Side-chain changes in a nanobody designed against a DUF4258 domain-containing protein

The site examined here, on a DUF4258 domain-containing protein from Candidatus Woesearchaeota, posed a mixed chemical problem. Exposed nonpolar side chains lay beside a run of acidic ones, so a binder had to cover a greasy surface without stranding the neighbouring carboxylates away from water. All structures and effects below were computed rather than measured, and real binding may differ.

Target sequence: MMNIRIIKITPATVLKVFDKHNVLQEEIEQALRNGRPRIRTAGAEQYVAIGKAKDRHLTIFFRYDASTKEAEITTAYPSSEKQIKAYKKR

Starting nanobody sequence: EVQLQASGGGLVQAGGSLRLSCAASGRISSTDFMAWFRQAPGKEREFVTAILLSSGRASYTDSVKGRFTISRDNAKNTVYLEMNSLKPEDTAVYYCATLPVGSSGGLTNAADYRYWGQGTQVTVSS

Predicted structure:
Amino acid sequence: MMNIRIIKITPATVLKVFDKHNVLQEEIEQALRNGRPRIRTAGAEQYVAIGKAKDRHLTIFFRYDASTKEAEITTAYPSSEKQIKAYKKR
Amino acid sequence: EVQLQASGGGLVQAGGSLRLSCAASGRISSTDFMAWFRQAPGKEREFVTAILLSSGRASYTDSVKGRFTISRDNAKNTVYLEMNSLKPEDTAVYYCATLPVGSSGGLTNAADYRYWGQGTQVTVSS
């Protein structure tokens, strides 16, 4: 089980997810900490989570450092209906 | 150092409209957010809307979506809040504030904002 101690998001990523996807930094943090995130690998050291923020589900891509337990967010966007249905079945 | 001046409040009947202005003096970066918060009597200051100055992209709290519009004029270092279809529950002191991108915390959390304007009263009568 992945334990995320620190969620890191750079200023560039904060601007990107807000400007392109209308996603707030606090939504990403809520989805990962309290949103019952479902996490899978997305490649070498890359992961994707689907978790619930207050008003919607987010799909969040991040890199994870197991030694520091830090997740660095690379992007996030609102989850599709297909992704939400798959999330809810499990 | 940034100074913010909010203006445009007043008394209006339900269904009416108002336009608030927030003028900034001092150093404002295009990568900053400017936001409006409001505080009703006996309540905490709550997020209303914010705009990213570089792109004009905005975020709104659910209760004002479709009724309020935030905009910016970067040449005048001013943001505006057009409030339409006003309701008695919109009655509050409205504050503008700035948040640099990359600050810890979130866009909707008043405690994370560093510079605040004086409030302007909006009163919506039934």

Residues were numbered sequentially along each chain, without an antibody numbering scheme. In the starting model, the binder's three loops (CDR1, CDR2 and CDR3) gathered around the target's helical residues L15 and F18, with hydrogen bonds to target D19 and E26 on the flanks. Each variant was made from, and compared with, the best design up to that point, called the working design. Changes always refer to the binder.

(1) L52->H in CDR2 was combined with L107->I in CDR3. L52 had rested against target L15 and F18, while L107 had touched F18 and made a backbone hydrogen bond to E26. The pair was predicted to destabilize the complex and was dropped. No reliable binding geometry emerged. A polar ring or a differently branched side chain may have fitted poorly around F18, but the two effects could not be separated.

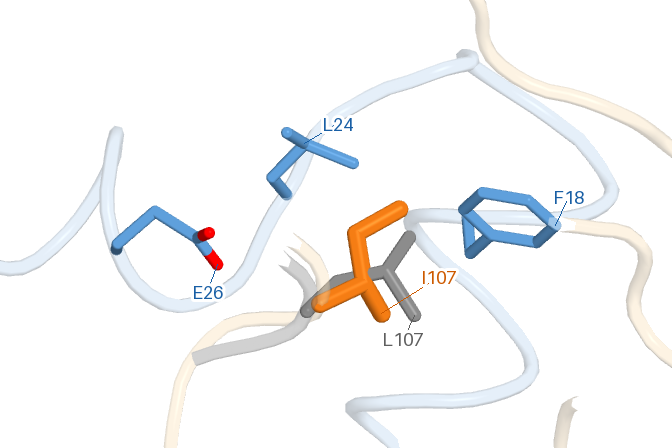
L107->I overlaid on the earlier design's pose near target F18, L24 and E26, with the old side chain gray, the new one orange and target residues blue. Each close-up shows one of several predicted models, with close polar atoms joined by dashes; a bond that most other predictions lack is treated as absent in the text.

(2) A58->P in CDR2 was paired with L107->F. A58 had only grazed target F18 and N22, whereas L107 had lain against F18. Destabilization of the complex was predicted, and neither change was kept. The binder could not be placed with confidence. Proline may have distorted the CDR2 backbone, or the aromatic ring may have been awkward beside F18.

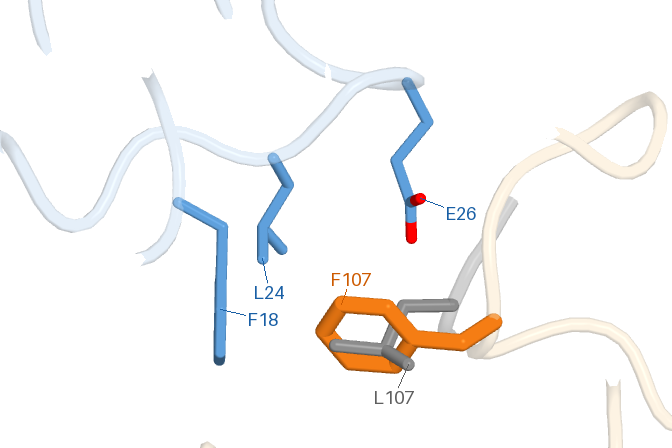
L107->F with target F18, L24 and E26.

(3) R57->M and A58->E altered adjacent CDR2 positions. R57 had lain along target F18 and D19 and hydrogen-bonded to the D19 backbone; A58 had scarcely met the target. This variant was predicted to destabilize the complex and was set aside. Its pose was uncertain, but exchanging a positive charge for a negative one plausibly suited the acidic surface poorly.

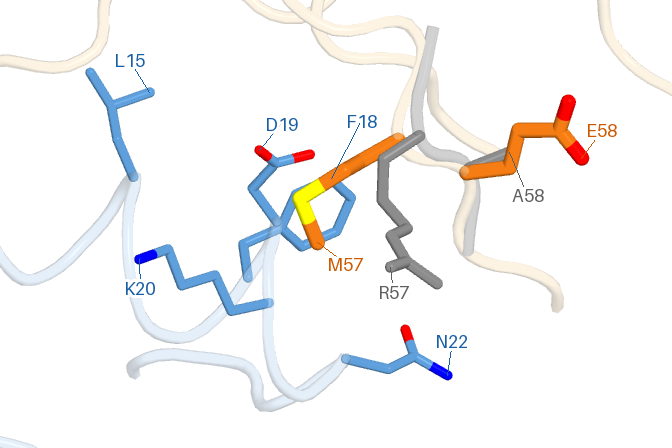
R57->M and A58->E overlaid on the earlier design's pose near target L15, F18, D19, K20 and N22.

(4) S59->R in CDR2 came with G106->R in CDR3. S59 had contacted target F18, and G106 had just brushed E26. Together they were predicted to stabilize the complex greatly, and the variant became the working design. R59 lay against target F18 and L24, hydrogen-bonded to the N22 backbone and formed a salt bridge with E27, despite the nearby positive charge of target R56. Binder R106 rested on E26 and formed a salt bridge with E29, while L107 gained contact with L24. Arginine probably suited this surface because its long stem can cover neighbouring residues while its charged tip reaches a carboxylate.

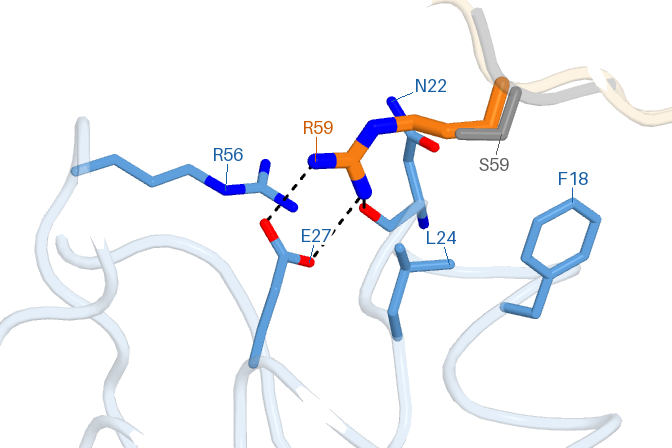
S59->R with target F18, N22, L24, E27 and R56.

(5) R106->P replaced the arginine that had touched target E26 and paired with E29. A large destabilization of the complex was predicted, so R106 stayed. Proline still contacted E26 but lost the salt bridge, and contact with target L15 passed from binder L52 to F33. The missing charge pair was a likely cause, although proline may also have strained the loop.

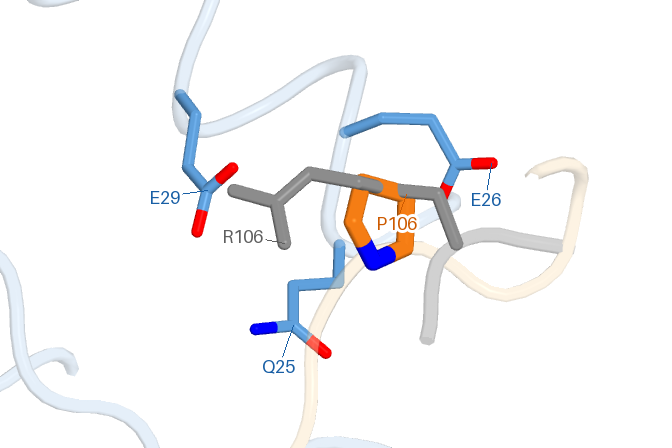
R106->P with target Q25, E26 and E29.

(6) S55->I changed a CDR2 serine that had hydrogen-bonded to target D19. The change was predicted to destabilize the complex and was not retained. Isoleucine pressed against D19 without a hydrogen bond, and a new salt bridge from binder R57 to D19 apparently did not compensate. The carboxylate seemed better served by a hydroxyl than by a hydrocarbon.

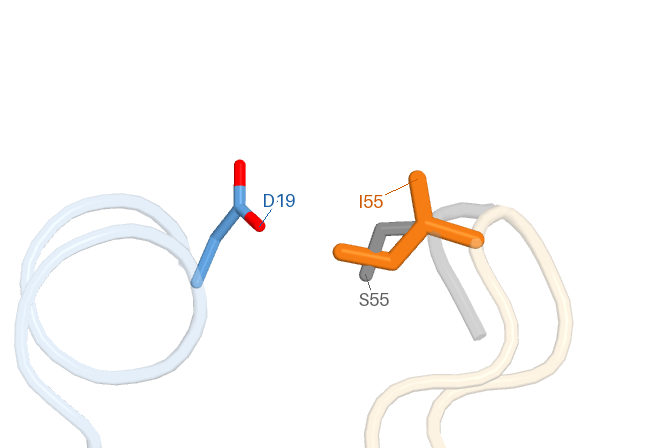
S55->I with target D19.

(7) L52->V shortened a side chain that, in the working design, reached target L15, F18 and D19. The model predicted a destabilized complex, and leucine was kept. Valine still met L15 and F18 but no longer D19, suggesting that the position needed reach as well as nonpolar character.

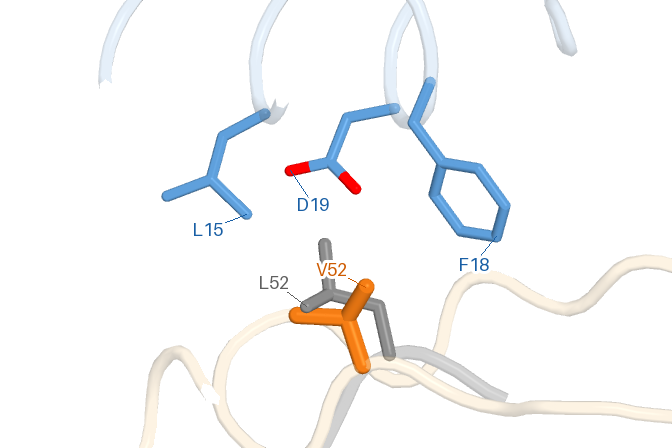
L52->V with target L15, F18 and D19.

(8) L52->D put a carboxylate in place of the same leucine, beside target L15, F18 and D19. It was predicted to destabilize the complex severely and was discarded. No dependable pose was obtained. In the earlier geometry, the charge would have faced nonpolar side chains and the like-charged D19, which probably explained the size of the loss.

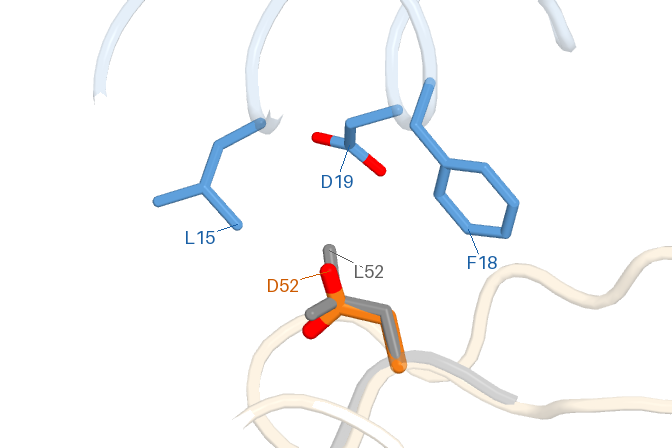
L52->D overlaid on the earlier design's pose near target L15, F18 and D19.

(9) L107->F was now made alone. The leucine had contacted target F18 and L24, with its backbone hydrogen-bonded to E26. Phenylalanine was predicted to destabilize the complex and was not adopted. It kept both nonpolar contacts but lost the hydrogen bond. Binder G105 and R106 gained contacts with target Q25, and R57 bonded to the F18 backbone, so the larger ring may have shifted CDR3 out of its preferred position.

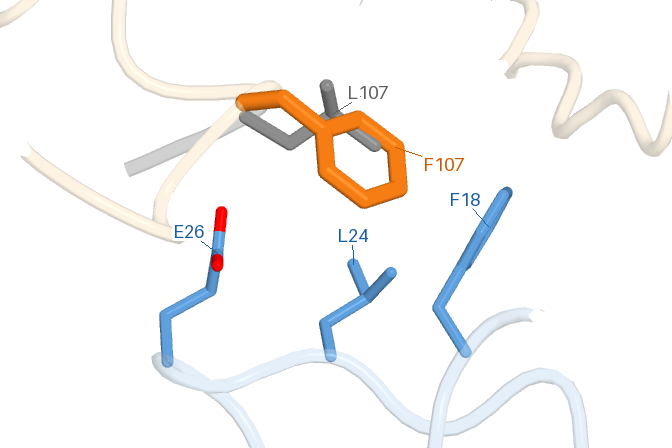
L107->F with target F18, L24 and E26.

(10) G102->S added a small side chain to a CDR3 position that had hardly touched target P11. Stabilization of the complex was predicted, and this variant became the working design. The contacts did not explain the gain: serine remained marginal to P11, and binder L107 lost contact with target L24. Replacing glycine may have made the loop less flexible.

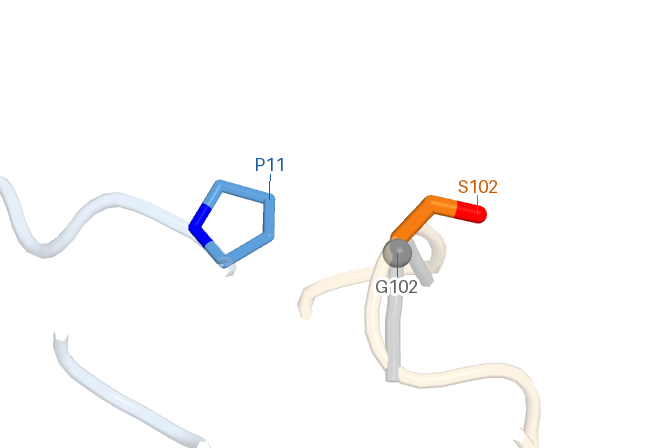
G102->S with target P11.

(11) R59->S restored the original serine in place of an arginine that had engaged target F18, N22, L24 and E27. The reversion was predicted to destabilize the complex, so R59 remained. Serine kept only the F18 contact. Because R106 was still present, this indicated that R59 contributed in its own right, probably through its wider coverage and polar bonds.

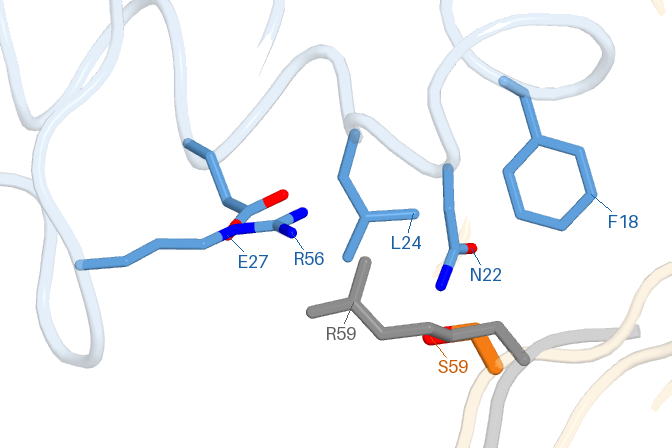
R59->S with target F18, N22, L24, E27 and R56.

(12) L52->W enlarged the leucine, which at this stage lay against target L15 and F18. Predicted stability was essentially unchanged, and the working design kept leucine. Tryptophan also reached D19, while binder F33 gained contact with L15, R57 a salt bridge with D19, and G105 a backbone bond to Q25. The position evidently had room for a larger nonpolar group, but the extra contacts brought no net benefit.

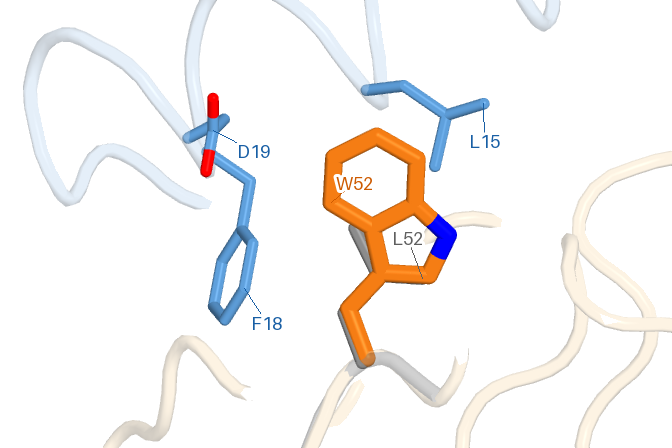
L52->W with target L15, F18 and D19.

(13) R106->K and L107->Y were introduced together in CDR3. R106 had touched target E26 and paired with E29, and the L107 backbone had bonded to E26. The combination was predicted to destabilize the complex strongly and was dropped. The binder's placement became uncertain. Tyrosine may have shared the difficulty seen with phenylalanine, and lysine may have paired less well with E29, but neither was tested alone.

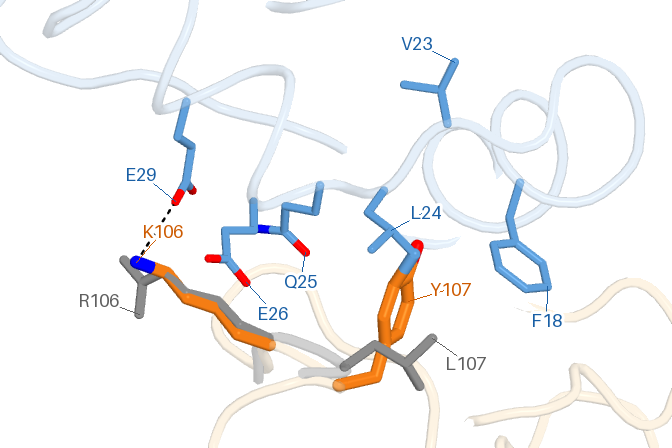
R106->K and L107->Y with target F18, V23, L24, Q25, E26 and E29.

(14) F33->Y added a hydroxyl to the CDR1 ring that had rested on target F18. The complex was predicted to be about as stable as before, and F33 was retained. Tyrosine preserved the F18 contact, and binder L107 regained target L24. The ring probably did the work, since the hydroxyl found no partner on the target.

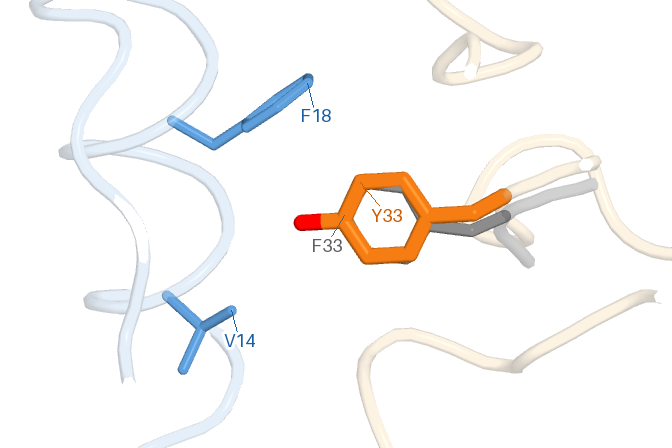
F33->Y with target V14 and F18.

(15) S102->R placed a long, charged side chain where serine had only skimmed target P11. No appreciable change in stability was predicted, and serine stayed. Arginine was equally peripheral and formed no salt bridge, suggesting that positive charge offered little without an acidic partner in reach.

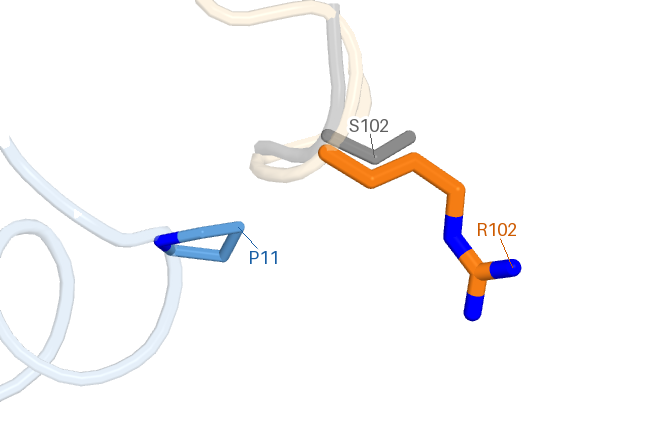
S102->R with target P11.

(16) V101->W enlarged a CDR3 valine that had nestled against target P11, V14 and L15. This was predicted to destabilize the complex, and valine was kept. Tryptophan held P11 and L15 but lost V14, although binder F33 gained L15 and L107 gained L24. The broad ring probably matched this patch less closely than the compact valine.

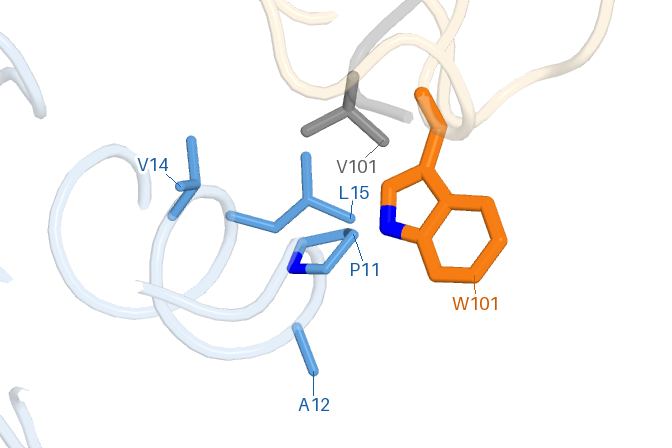
V101->W with target P11, A12, V14 and L15.

(17) G105->T replaced a CDR3 glycine that had made only glancing contact with target Q25. The change was predicted to stabilize the complex and entered the working design. Threonine settled against target V14 and formed a backbone hydrogen bond with Q25. Binder S103 also made a backbone bond with Q25, while F33 reached L15 and L107 reached L24. A small branched residue probably both filled space beside V14 and steadied the loop.

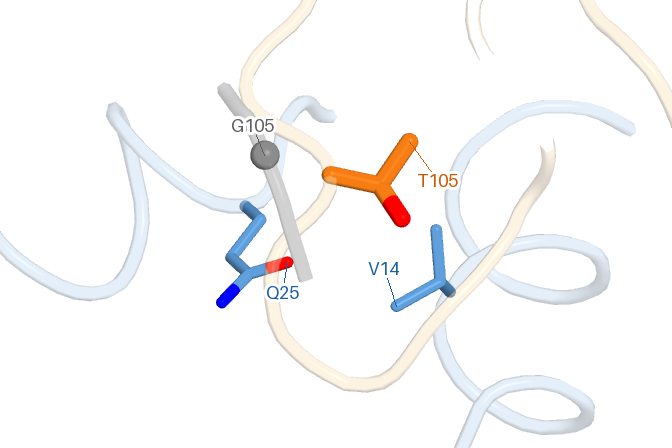
G105->T with target V14 and Q25.

(18) R114->K exchanged basic residues at a CDR3 position with no persistent target contact. The prediction was neutral, and R114 was left in place. Lysine likewise stayed clear of the target, as might be expected for a conservative change outside the interface.

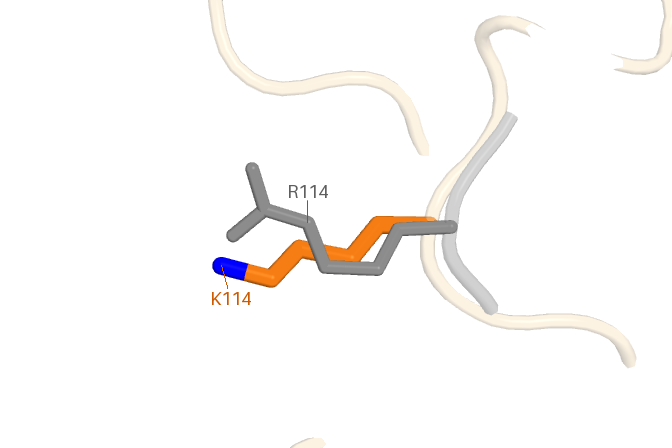
R114->K, with no target residue close enough to be drawn.

(19) S102->D and T108->D added negative charges to CDR3. S102 had lain at the fringe of target P11, V14 and Q25, while T108 had hydrogen-bonded to E26 through both backbone and side chain. The complex was predicted to be greatly destabilized, and the variant was not kept. D108 lost those bonds and sat near the like-charged E26, whereas D102 remained peripheral. Binder R57 gained a bond to the F18 backbone, but F33 lost L15, L52 lost D19 and T105 lost V14. Repulsion at E26 was the likeliest cause, though the changes were not separated.

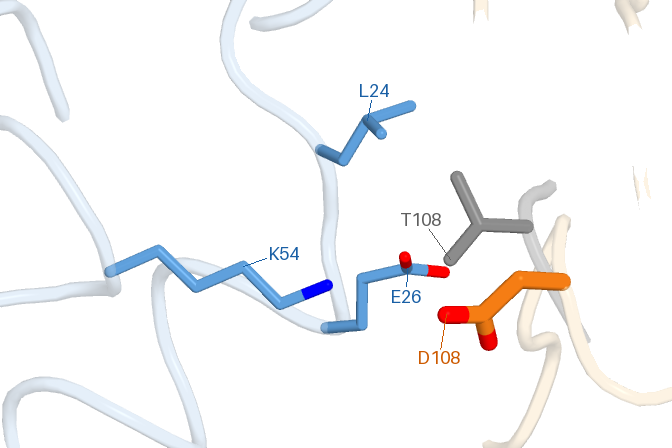
T108->D with target L24, E26 and K54.

The best design overall was variant 17, which carried S59->R, G102->S, G105->T and G106->R. Its interface was modelled with confidence, and it was predicted to form a much more stable complex than the starting nanobody.

Final nanobody sequence: EVQLQASGGGLVQAGGSLRLSCAASGRISSTDFMAWFRQAPGKEREFVTAILLSSGRARYTDSVKGRFTISRDNAKNTVYLEMNSLKPEDTAVYYCATLPVSSSTRLTNAADYRYWGQGTQVTVSS

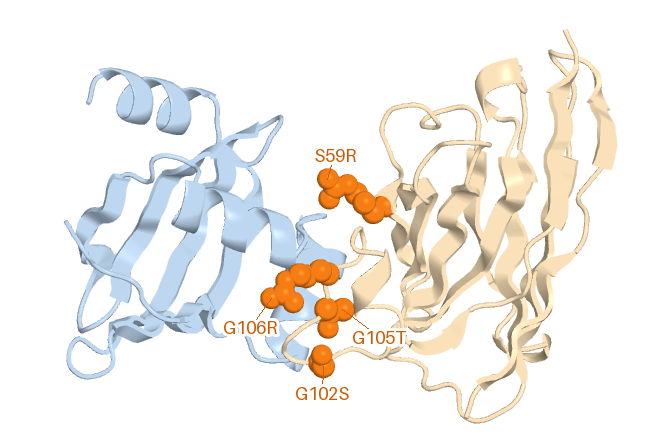
The whole final complex, with the target pale blue, the binder pale orange and side chains that differ from the start shown as orange spheres.

The predictions favored a well-fitted nonpolar core over target P11, V14, L15, F18 and L24. On the binder, this meant an aromatic ring at 33, leucine or the larger tryptophan at 52, compact valine at 101 and leucine at 107. Around that core, they favored arginines at 59 and 106 reaching target E27 and E29, and hydrogen-bonding residues facing target D19 (S55 and probably R57) and E26 (probably T108). Threonine at 105 and serine at 102 were preferred to glycine, the former linking CDR3 to target V14 and Q25.

The predictions disfavored a short or acidic residue at 52, isoleucine at 55, proline at 106, and bulky rings at 101 or 107. Negative charge beside the target's carboxylates also appeared best avoided, while added positive charge seemed useful only where it could reach one of them.